Designing a nanobody against an Agrobacterium DUF6074 family protein

The target is a DUF6074 family protein from Agrobacterium: MNSPPSECEIIVFPPSRQIGKARRLAELMIPLQIKEERKRAASYYSRQRDRFDIQMIAAGYSLERRKAELGLFEETLAIEMGRFVVKLAKQKKAEKAKQDERERVQE

The starting nanobody, numbered sequentially along its chain: QVQLQESGGGLVQPGGSLRLSCAASGDIIGNYYGGWYRQSPGKQRELVATIFFDNFKFHVYSVKGRFTISRENAKNAWYLQMNSLKPEDTGVYYCHAYDGDGSNSWGQGTQVTVSS

In silico complex, binder last:
Amino acid sequence: MNSPPSECEIIVFPPSRQIGKARRLAELMIPLQIKEERKRAASYYSRQRDRFDIQMIAAGYSLERRKAELGLFEETLAIEMGRFVVKLAKQKKAEKAKQDERERVQE
Amino acid sequence: QVQLQESGGGLVQPGGSLRLSCAASGDIIGNYYGGWYRQSPGKQRELVATIFFDNFKFHVYSVKGRFTISRENAKNAWYLQMNSLKPEDTGVYYCHAYDGDGSNSWGQGTQVTVSS
Repeated sequence: MNSPPSECEIIVFPPSRQIGKARRLAELMIPLQIKEERKRAASYYSRQRDRFDIQMIAAGYSLERRKAELGLFEETLAIEMGRFVVKLAKQKKAEKAKQDERERVQE
Repeated sequence: QVQLQESGGGLVQPGGSLRLSCAASGDIIGNYYGGWYRQSPGKQRELVATIFFDNFKFHVYSVKGRFTISRENAKNAWYLQMNSLKPEDTGVYYCHAYDGDGSNSWGQGTQVTVSS
């Protein structure tokens, strides 16, 4: 069957510009990795990657363009994972400081 | 501030292997993540792999199954094992560290050339 006509193609928001999606994915993946549920974390990523590829193919992106878009998204995802890791580390420091203060005060 | 030194680059035939090493100065294990980027001729620098904590690894799709990032906490070092190398893997490989407080550190780069 013929491919869809160009005037009927779905307009997609390029993966490289979806910073919010990268952030949400990082916030799903990092806690799963901490719980040692690595296969689940990988599955969330692979499903998102497959959705992007389907969307880009439907939008007529060349193989080279799809590789470039995914690479840029992957870089953004890595940055957002790093930001979330730091956020969790800062929360852990703050929680320990509060516990230490409570213990000192209760003496 | 983290200071980084790469090693392990070289010339290799297609299908060959190399192991890159990155030695970092500093002691922020647990808050610290590192990675590898590469820059091919005529292209922008691109992510290859990142390792978080002790063992959470993320590899970009183009190298998944062929490259493996790993970390050795006792040596404050991480590595990139590169197998099944292809000519398109040719480039300068940079070790990168981001400590999350806004500091970015980069190595000087090590050349990897995959050619017959």

None of these binders has been made or tested; all structures and binding effects are predictions.

1. Is Asn31Thr+Phe56Gly deleterious to binding? Yes, it is predicted to be severely so. In the starting binder, Phe56 of CDR2 lies against target Ile30, Gln33 and Met81, while Asn31 of CDR1 has no lasting contact. The mutant cannot be placed reliably on the target. Glycine removes a nonpolar side chain and loosens the backbone, making it the likelier cause, though the two substitutions are not separated.

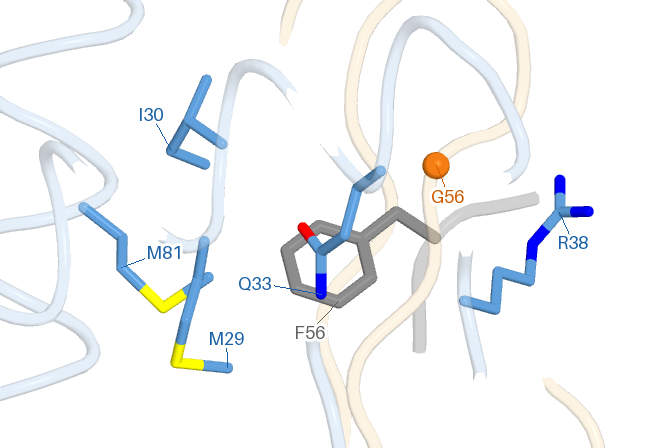
Phe56Gly near target Ile30, Gln33 and Met81, with the old side chain in gray, the new residue in orange and target residues in blue. Each close-up shows one of several predicted models, with close polar atoms joined by dashes; some don't hold up in repeat predictions, and the text doesn't count them.

2. Is Phe53Val+Asp99Phe affinity-enhancing, affinity-reducing or neutral? Strongly affinity-reducing, by prediction. Binder Phe53 in CDR2 touches target Ile34 and Val85, whereas Asp99 in CDR3 has no regular partner. No convincing complex emerges for the mutant. Valine may be too short for that hydrophobic surface, or the new ring may disturb CDR3; either could be responsible.

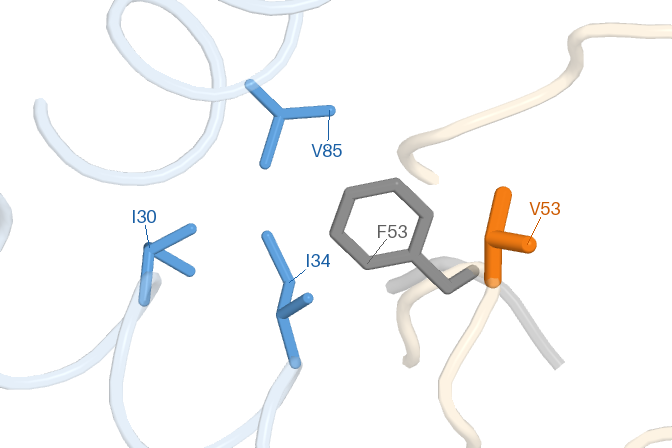
Phe53Val beside target Ile30, Ile34 and Val85.

3. Does Phe56Arg disrupt association with the target? Yes, modelled association is badly disrupted. The ring that rests on target Ile30, Gln33 and Met81 gives way to a long, charged side chain, and the binder's position becomes uncertain. This largely nonpolar patch probably cannot repay the cost of stripping water from arginine.

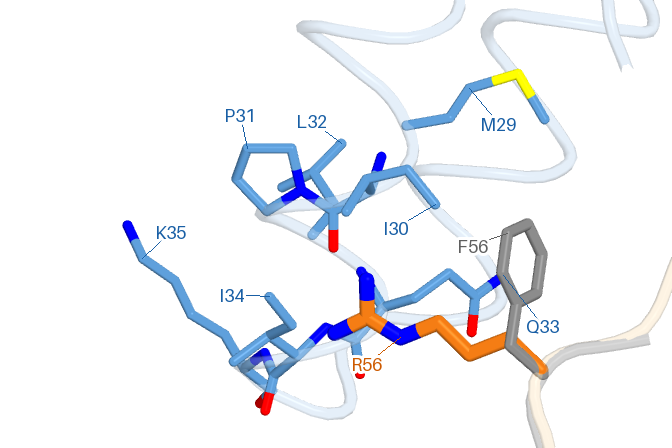
Phe56Arg, overlaid on the earlier design's pose, near target Ile30, Gln33 and Ile34.

4. What is the binding outcome of Tyr33Ala? A large predicted reduction. Binder Tyr33, in CDR1, covers target Gly82, and with alanine there is no dependable bound arrangement. Glycine leaves a shallow hollow on a helix, which a broad ring can fill and a methyl group presumably cannot reach.

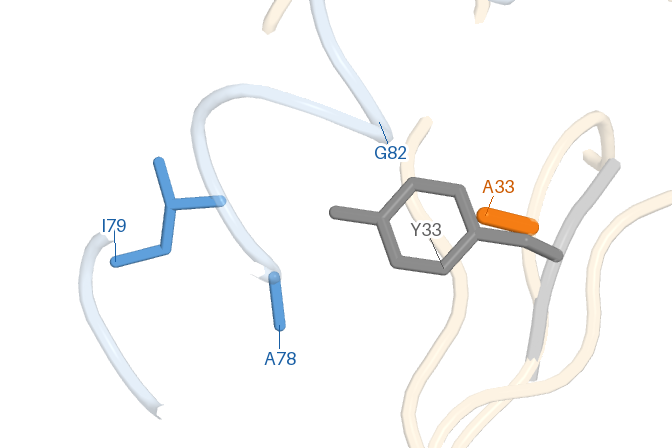
Tyr33Ala beside target Ala78, Ile79 and Gly82.

5. Is Phe56Tyr harmful to binding? Yes, the predicted harm is large. Only a hydroxyl is added to the ring facing target Ile30, Gln33 and Met81, yet the mutant has no well-defined place on the target. The site seems intolerant of the extra length, the polarity or both.

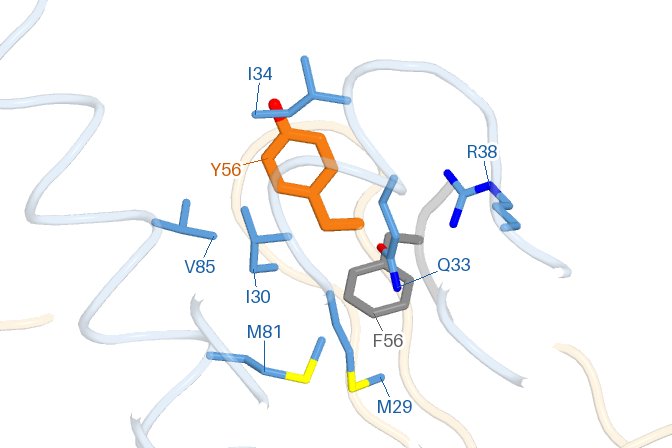
Phe56Tyr among target Ile30, Gln33, Ile34 and Met81.

6. Does Phe58Asp+Asp101Tyr raise affinity, lower it or leave it alone? It sharply lowers predicted affinity. Binder Phe58 in CDR2 nestles among target Tyr45, Glu74, Leu77 and Met81, while Asp101 in CDR3 only grazes target Lys90. The mutant's placement is unreliable. Aspartate would remove the ring and bring negative charge near target Glu74, a plausible cause, although Asp101Tyr may contribute.

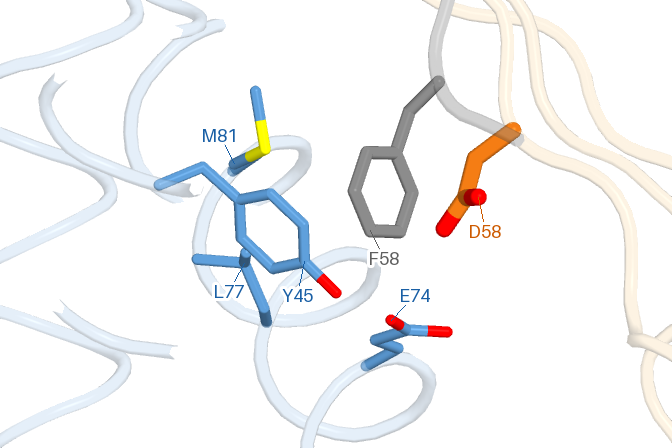
Phe58Asp among target Tyr45, Glu74, Leu77 and Met81.

7. Does Phe52Tyr disrupt the binder's association with the target? No, association is predicted to be promoted. Binder Phe52, in CDR2, lies along a target helix at Ala78, Met81, Gly82 and Val85. Tyrosine stays against Ala78, Met81 and Gly82 and adds a hydrogen bond to the backbone of Ala78. The gain probably comes from keeping the flat ring while giving its hydroxyl a partner. This mutant becomes the working design.

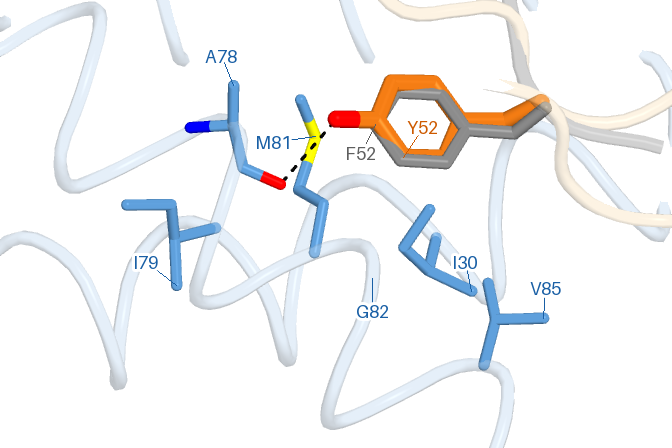
Phe52Tyr beside target Ala78, Met81, Gly82 and Val85.

8. What does Phe53Ile+Phe56Ile do to binding? It brings a predicted improvement over the working design. Binder Phe53 touches target Ile30, Ile34 and Val85 beforehand, and Ile53 keeps only Val85. At binder position 56, isoleucine retains target Ile30 and Gln33 and trades Met81 for Ile34. The binder shifts, and the backbones of its Asn55 and Lys57 gain hydrogen bonds to target Arg38 and Gln33, respectively. Binder Tyr52 and Phe58 lose packing against target Ala78, as does binder Tyr98 against target Val86. The smaller nonpolar side chains may let CDR2 settle where its backbone can bond, but neither can be credited alone. Both join Tyr52 in the working design.

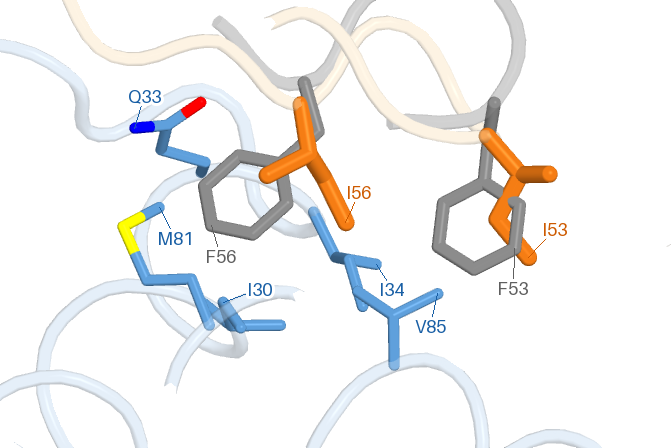
Phe53Ile+Phe56Ile near target Ile30, Gln33, Ile34, Met81 and Val85, with the old binder overlaid on the new pose.

9. Is Gly102Asp deleterious to binding? No, it is predicted to be neutral. Neither glycine nor aspartate at this CDR3 position makes a persistent contact with the target, so the new charge apparently has little to act on. The working design keeps Gly102.

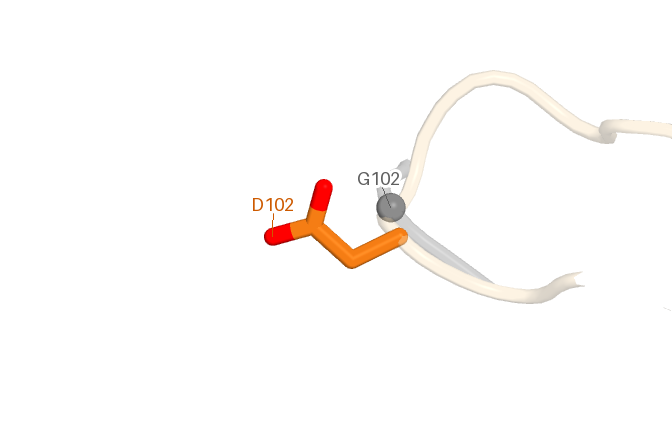
Gly102Asp, with no target residue close enough to draw.

10. Would you class Gly100Glu as affinity-enhancing, affinity-reducing or neutral? It is computed to be strongly affinity-reducing. Binder Gly100 in CDR3 has no consistent contact with the target, yet the mutant yields no trustworthy complex. The contacts do not explain this result. The loop may need a backbone shape that glycine allows, but that is conjecture.

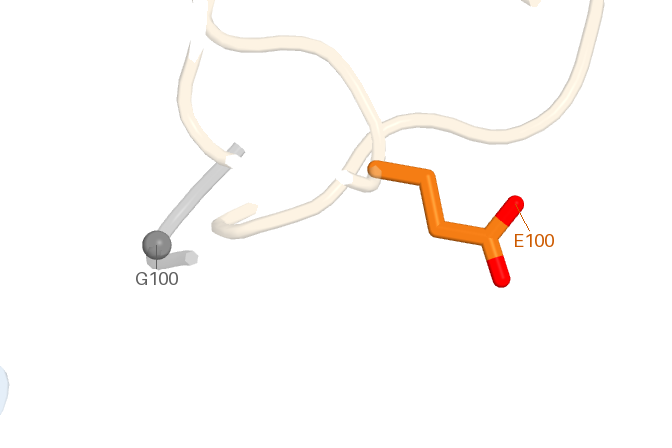
Gly100Glu, overlaid on the earlier design's pose, with no target residue near enough to show.

11. Does Phe58Trp disrupt association? Yes, predicted association is weakened. Tryptophan keeps the phenylalanine's contacts with target Tyr45, Glu74, Leu77 and Met81 and also reaches Met29 and Ala78. However, the backbone hydrogen bond from binder Asn55 to target Arg38 disappears. The larger ring may nudge CDR2 out of place, so that touching more of the target makes for a poorer fit. Phe58 stays.

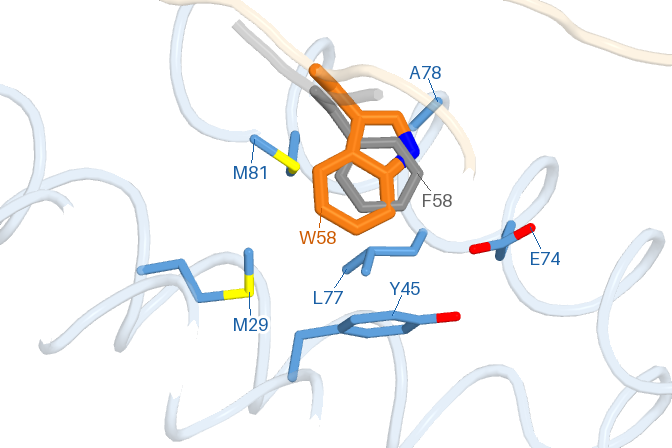
Phe58Trp among target Met29, Tyr45, Glu74, Leu77, Ala78 and Met81.

12. What is the binding outcome of Tyr33Met+Tyr52Lys? A steep reduction is predicted. In the working design, Tyr33 covers target Gly82, while Tyr52 bonds to the backbone of target Ala78 and lies against Met81, Gly82 and Val85. The mutant sits differently, with its Met33 against target Ile57 and its Lys52 lacking a stable partner. Losing both rings probably releases the binder's hold on the helix around target Gly82.

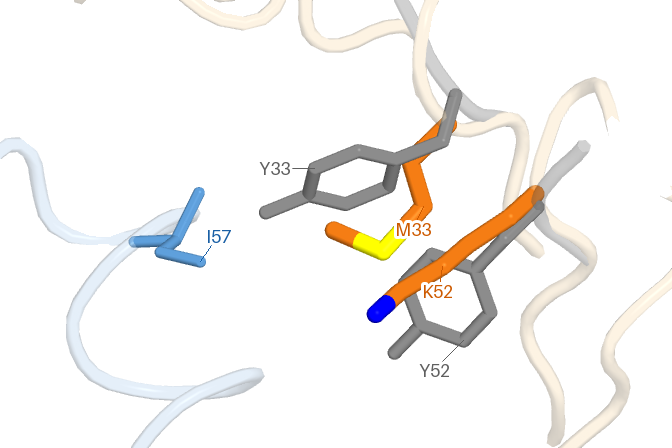
Tyr33Met+Tyr52Lys and target Ile57, with the old binder overlaid on the new pose.

13. Is Asn55Asp detrimental to binding? No, its computed effect is neutral. This CDR2 residue keeps its backbone hydrogen bond to target Arg38, and aspartate adds a salt bridge to the same arginine. Pairing the charges may only just repay their lost interactions with water. The working design retains Asn55.

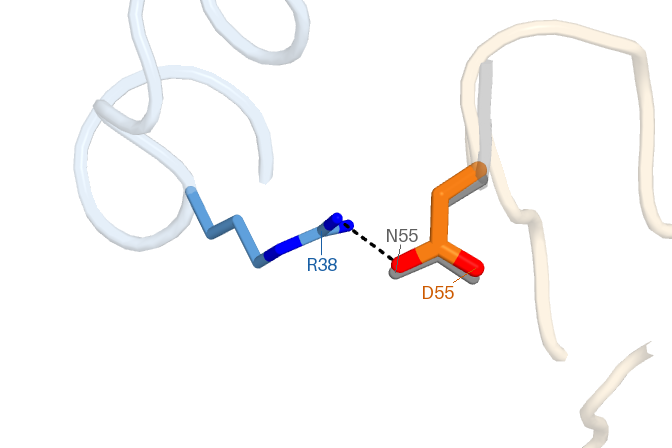
Asn55Asp beside target Arg38.

14. Does Tyr52Leu enhance affinity, reduce it or make no difference? It greatly reduces predicted affinity. Leucine keeps contact with target Met81 but loses Gly82, Val85 and the hydrogen bond to Ala78, and the binder adopts another orientation. Hydrophobic character alone appears insufficient here, since a branched side chain offers the helix neither a flat face nor a hydroxyl.

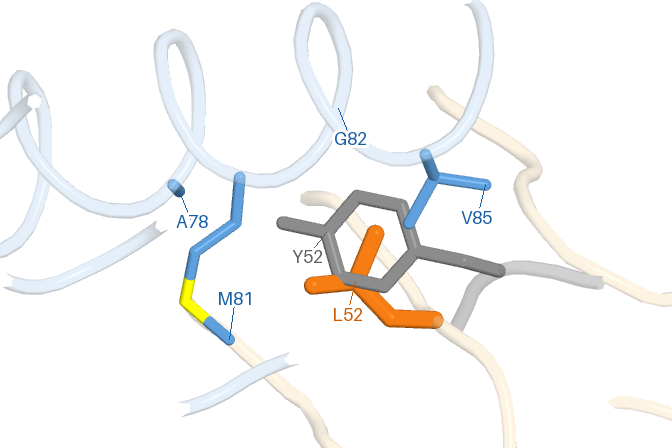
Tyr52Leu beside target Ala78, Met81, Gly82 and Val85.

15. Does Lys57Leu interfere with association? No, modelled association is essentially unaffected. This CDR2 position bonds to target Gln33 through its backbone, and leucine does so just as lysine does, which likely explains why the exchange matters little. Lys57 is kept.

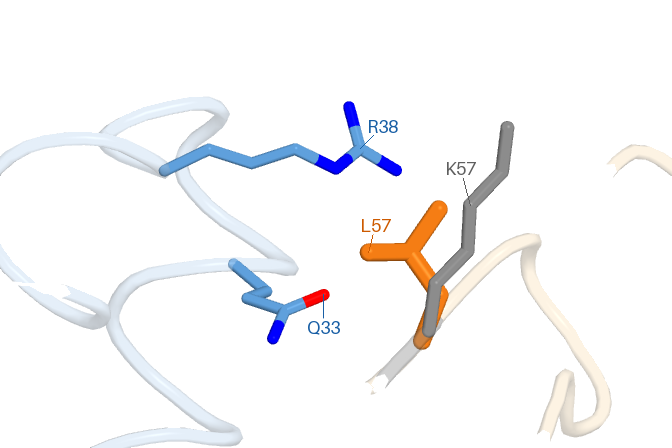
Lys57Leu near target Gln33 and Arg38.

16. What happens to binding with Tyr52Asn+Asn55Gly? It is predicted to fall sharply. Binder Tyr52 ordinarily engages target Ala78, Met81, Gly82 and Val85, and the binder's Asn55 backbone bonds to target Arg38; the mutant has no clear binding mode. Asparagine is probably too small and polar to replace the ring, while glycine may slacken the loop. Their shares of the loss are unknown.

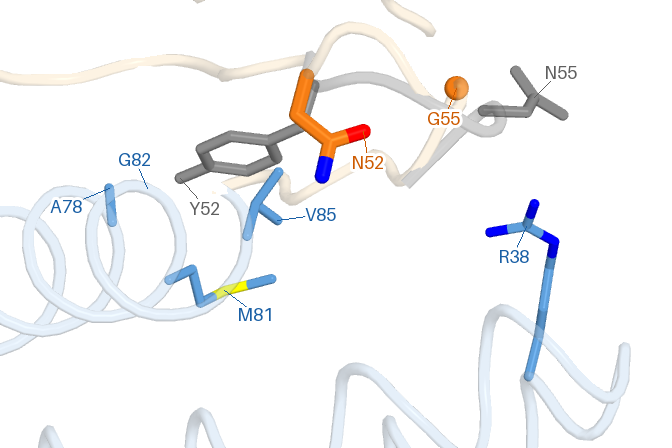
Tyr52Asn+Asn55Gly, overlaid on the earlier design's pose, near target Arg38, Ala78, Met81, Gly82 and Val85.

17. Is Tyr52Arg deleterious to binding? Yes, highly deleterious in the prediction. Tyrosine's bond to target Ala78 and its fit against Met81, Gly82 and Val85 give way to an uncertain arrangement. Arginine can donate hydrogen bonds too, but its charge and flexibility presumably suit this uncharged stretch of helix poorly.

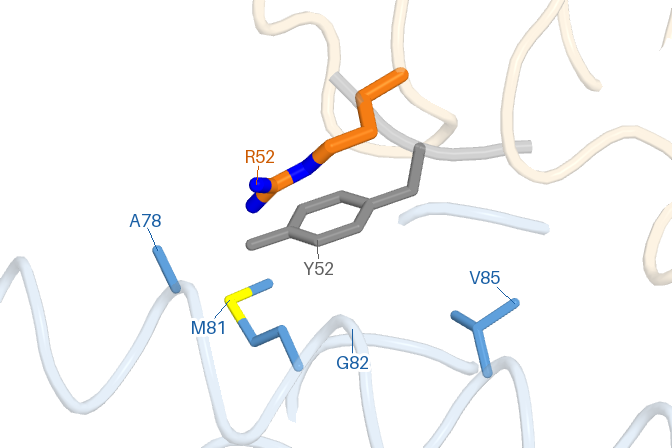
Tyr52Arg beside target Ala78, Met81, Gly82 and Val85.

18. Is Ile56Arg+Phe58Tyr affinity-enhancing, affinity-reducing or neutral? It is expected to be strongly affinity-reducing. Binder Ile56 meets target Ile30, Gln33 and Ile34, and binder Phe58 meets target Tyr45, Glu74, Leu77 and Met81. With both replaced, no credible complex is found. Arginine at position 56 is a reasonable suspect, given the result of Phe56Arg, but the added hydroxyl at position 58 is never examined alone.

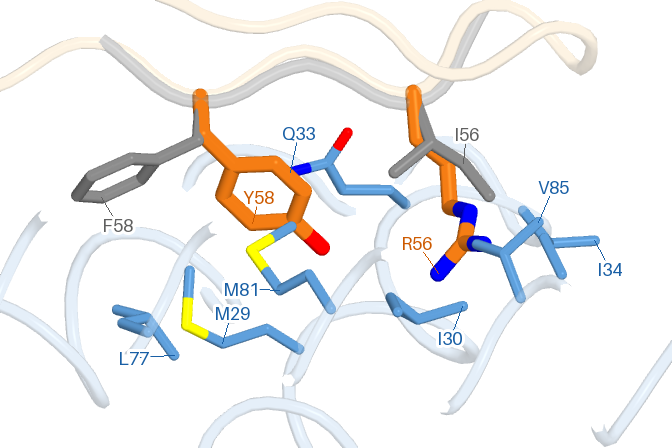
Ile56Arg+Phe58Tyr, overlaid on the earlier design's pose, near target Ile30, Gln33, Ile34, Leu77 and Met81.

The best design overall carries Phe52Tyr+Phe53Ile+Phe56Ile. It is predicted to bind far better than the starting nanobody, and its interface is modelled with confidence.

Its sequence is: QVQLQESGGGLVQPGGSLRLSCAASGDIIGNYYGGWYRQSPGKQRELVATIYIDNIKFHVYSVKGRFTISRENAKNAWYLQMNSLKPEDTGVYYCHAYDGDGSNSWGQGTQVTVSS

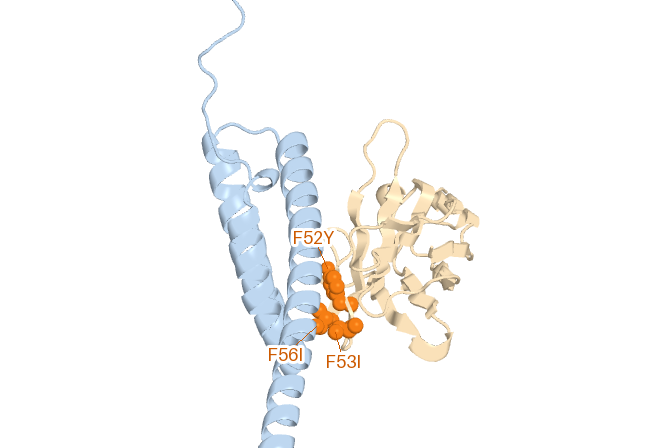
The whole final complex, with the target in pale blue, the binder in pale orange and the side chains of binder Tyr52, Ile53 and Ile56 as orange spheres.

What, then, does this target want from a binder? The predictions favor a mostly nonpolar CDR2 fitted closely to the target's helices, supported by Tyr33 of CDR1 over target Gly82. At binder position 52 they favor tyrosine, whose ring lies on target Met81, Gly82 and Val85 while it bonds to the backbone of Ala78. At binder position 58 they favor phenylalanine, seated among target Tyr45, Glu74, Leu77 and Met81.

Isoleucines at binder positions 53 and 56 are favored as a pair, covering target Val85, Ile30, Gln33 and Ile34 in an arrangement where the binder's backbone at 55 and 57 bonds to target Arg38 and Gln33. The framework takes part as well, though it is never varied: binder Leu47 meets target Glu75, binder Val60 meets target Glu74, and binder Tyr61 rests on target Arg49 and bonds through its backbone to Glu74.

The predictions argue against alanine at binder position 33, leucine or arginine at 52, arginine or tyrosine at 56, and the extra bulk of tryptophan at 58. They also favor glycine over glutamate at 100, despite its lack of a lasting contact. Aspartate at 55 or 102 and leucine at 57 are tolerated without gain. Above all, they favor side chains sized to the nonpolar surface that leave the backbone hydrogen bonds intact.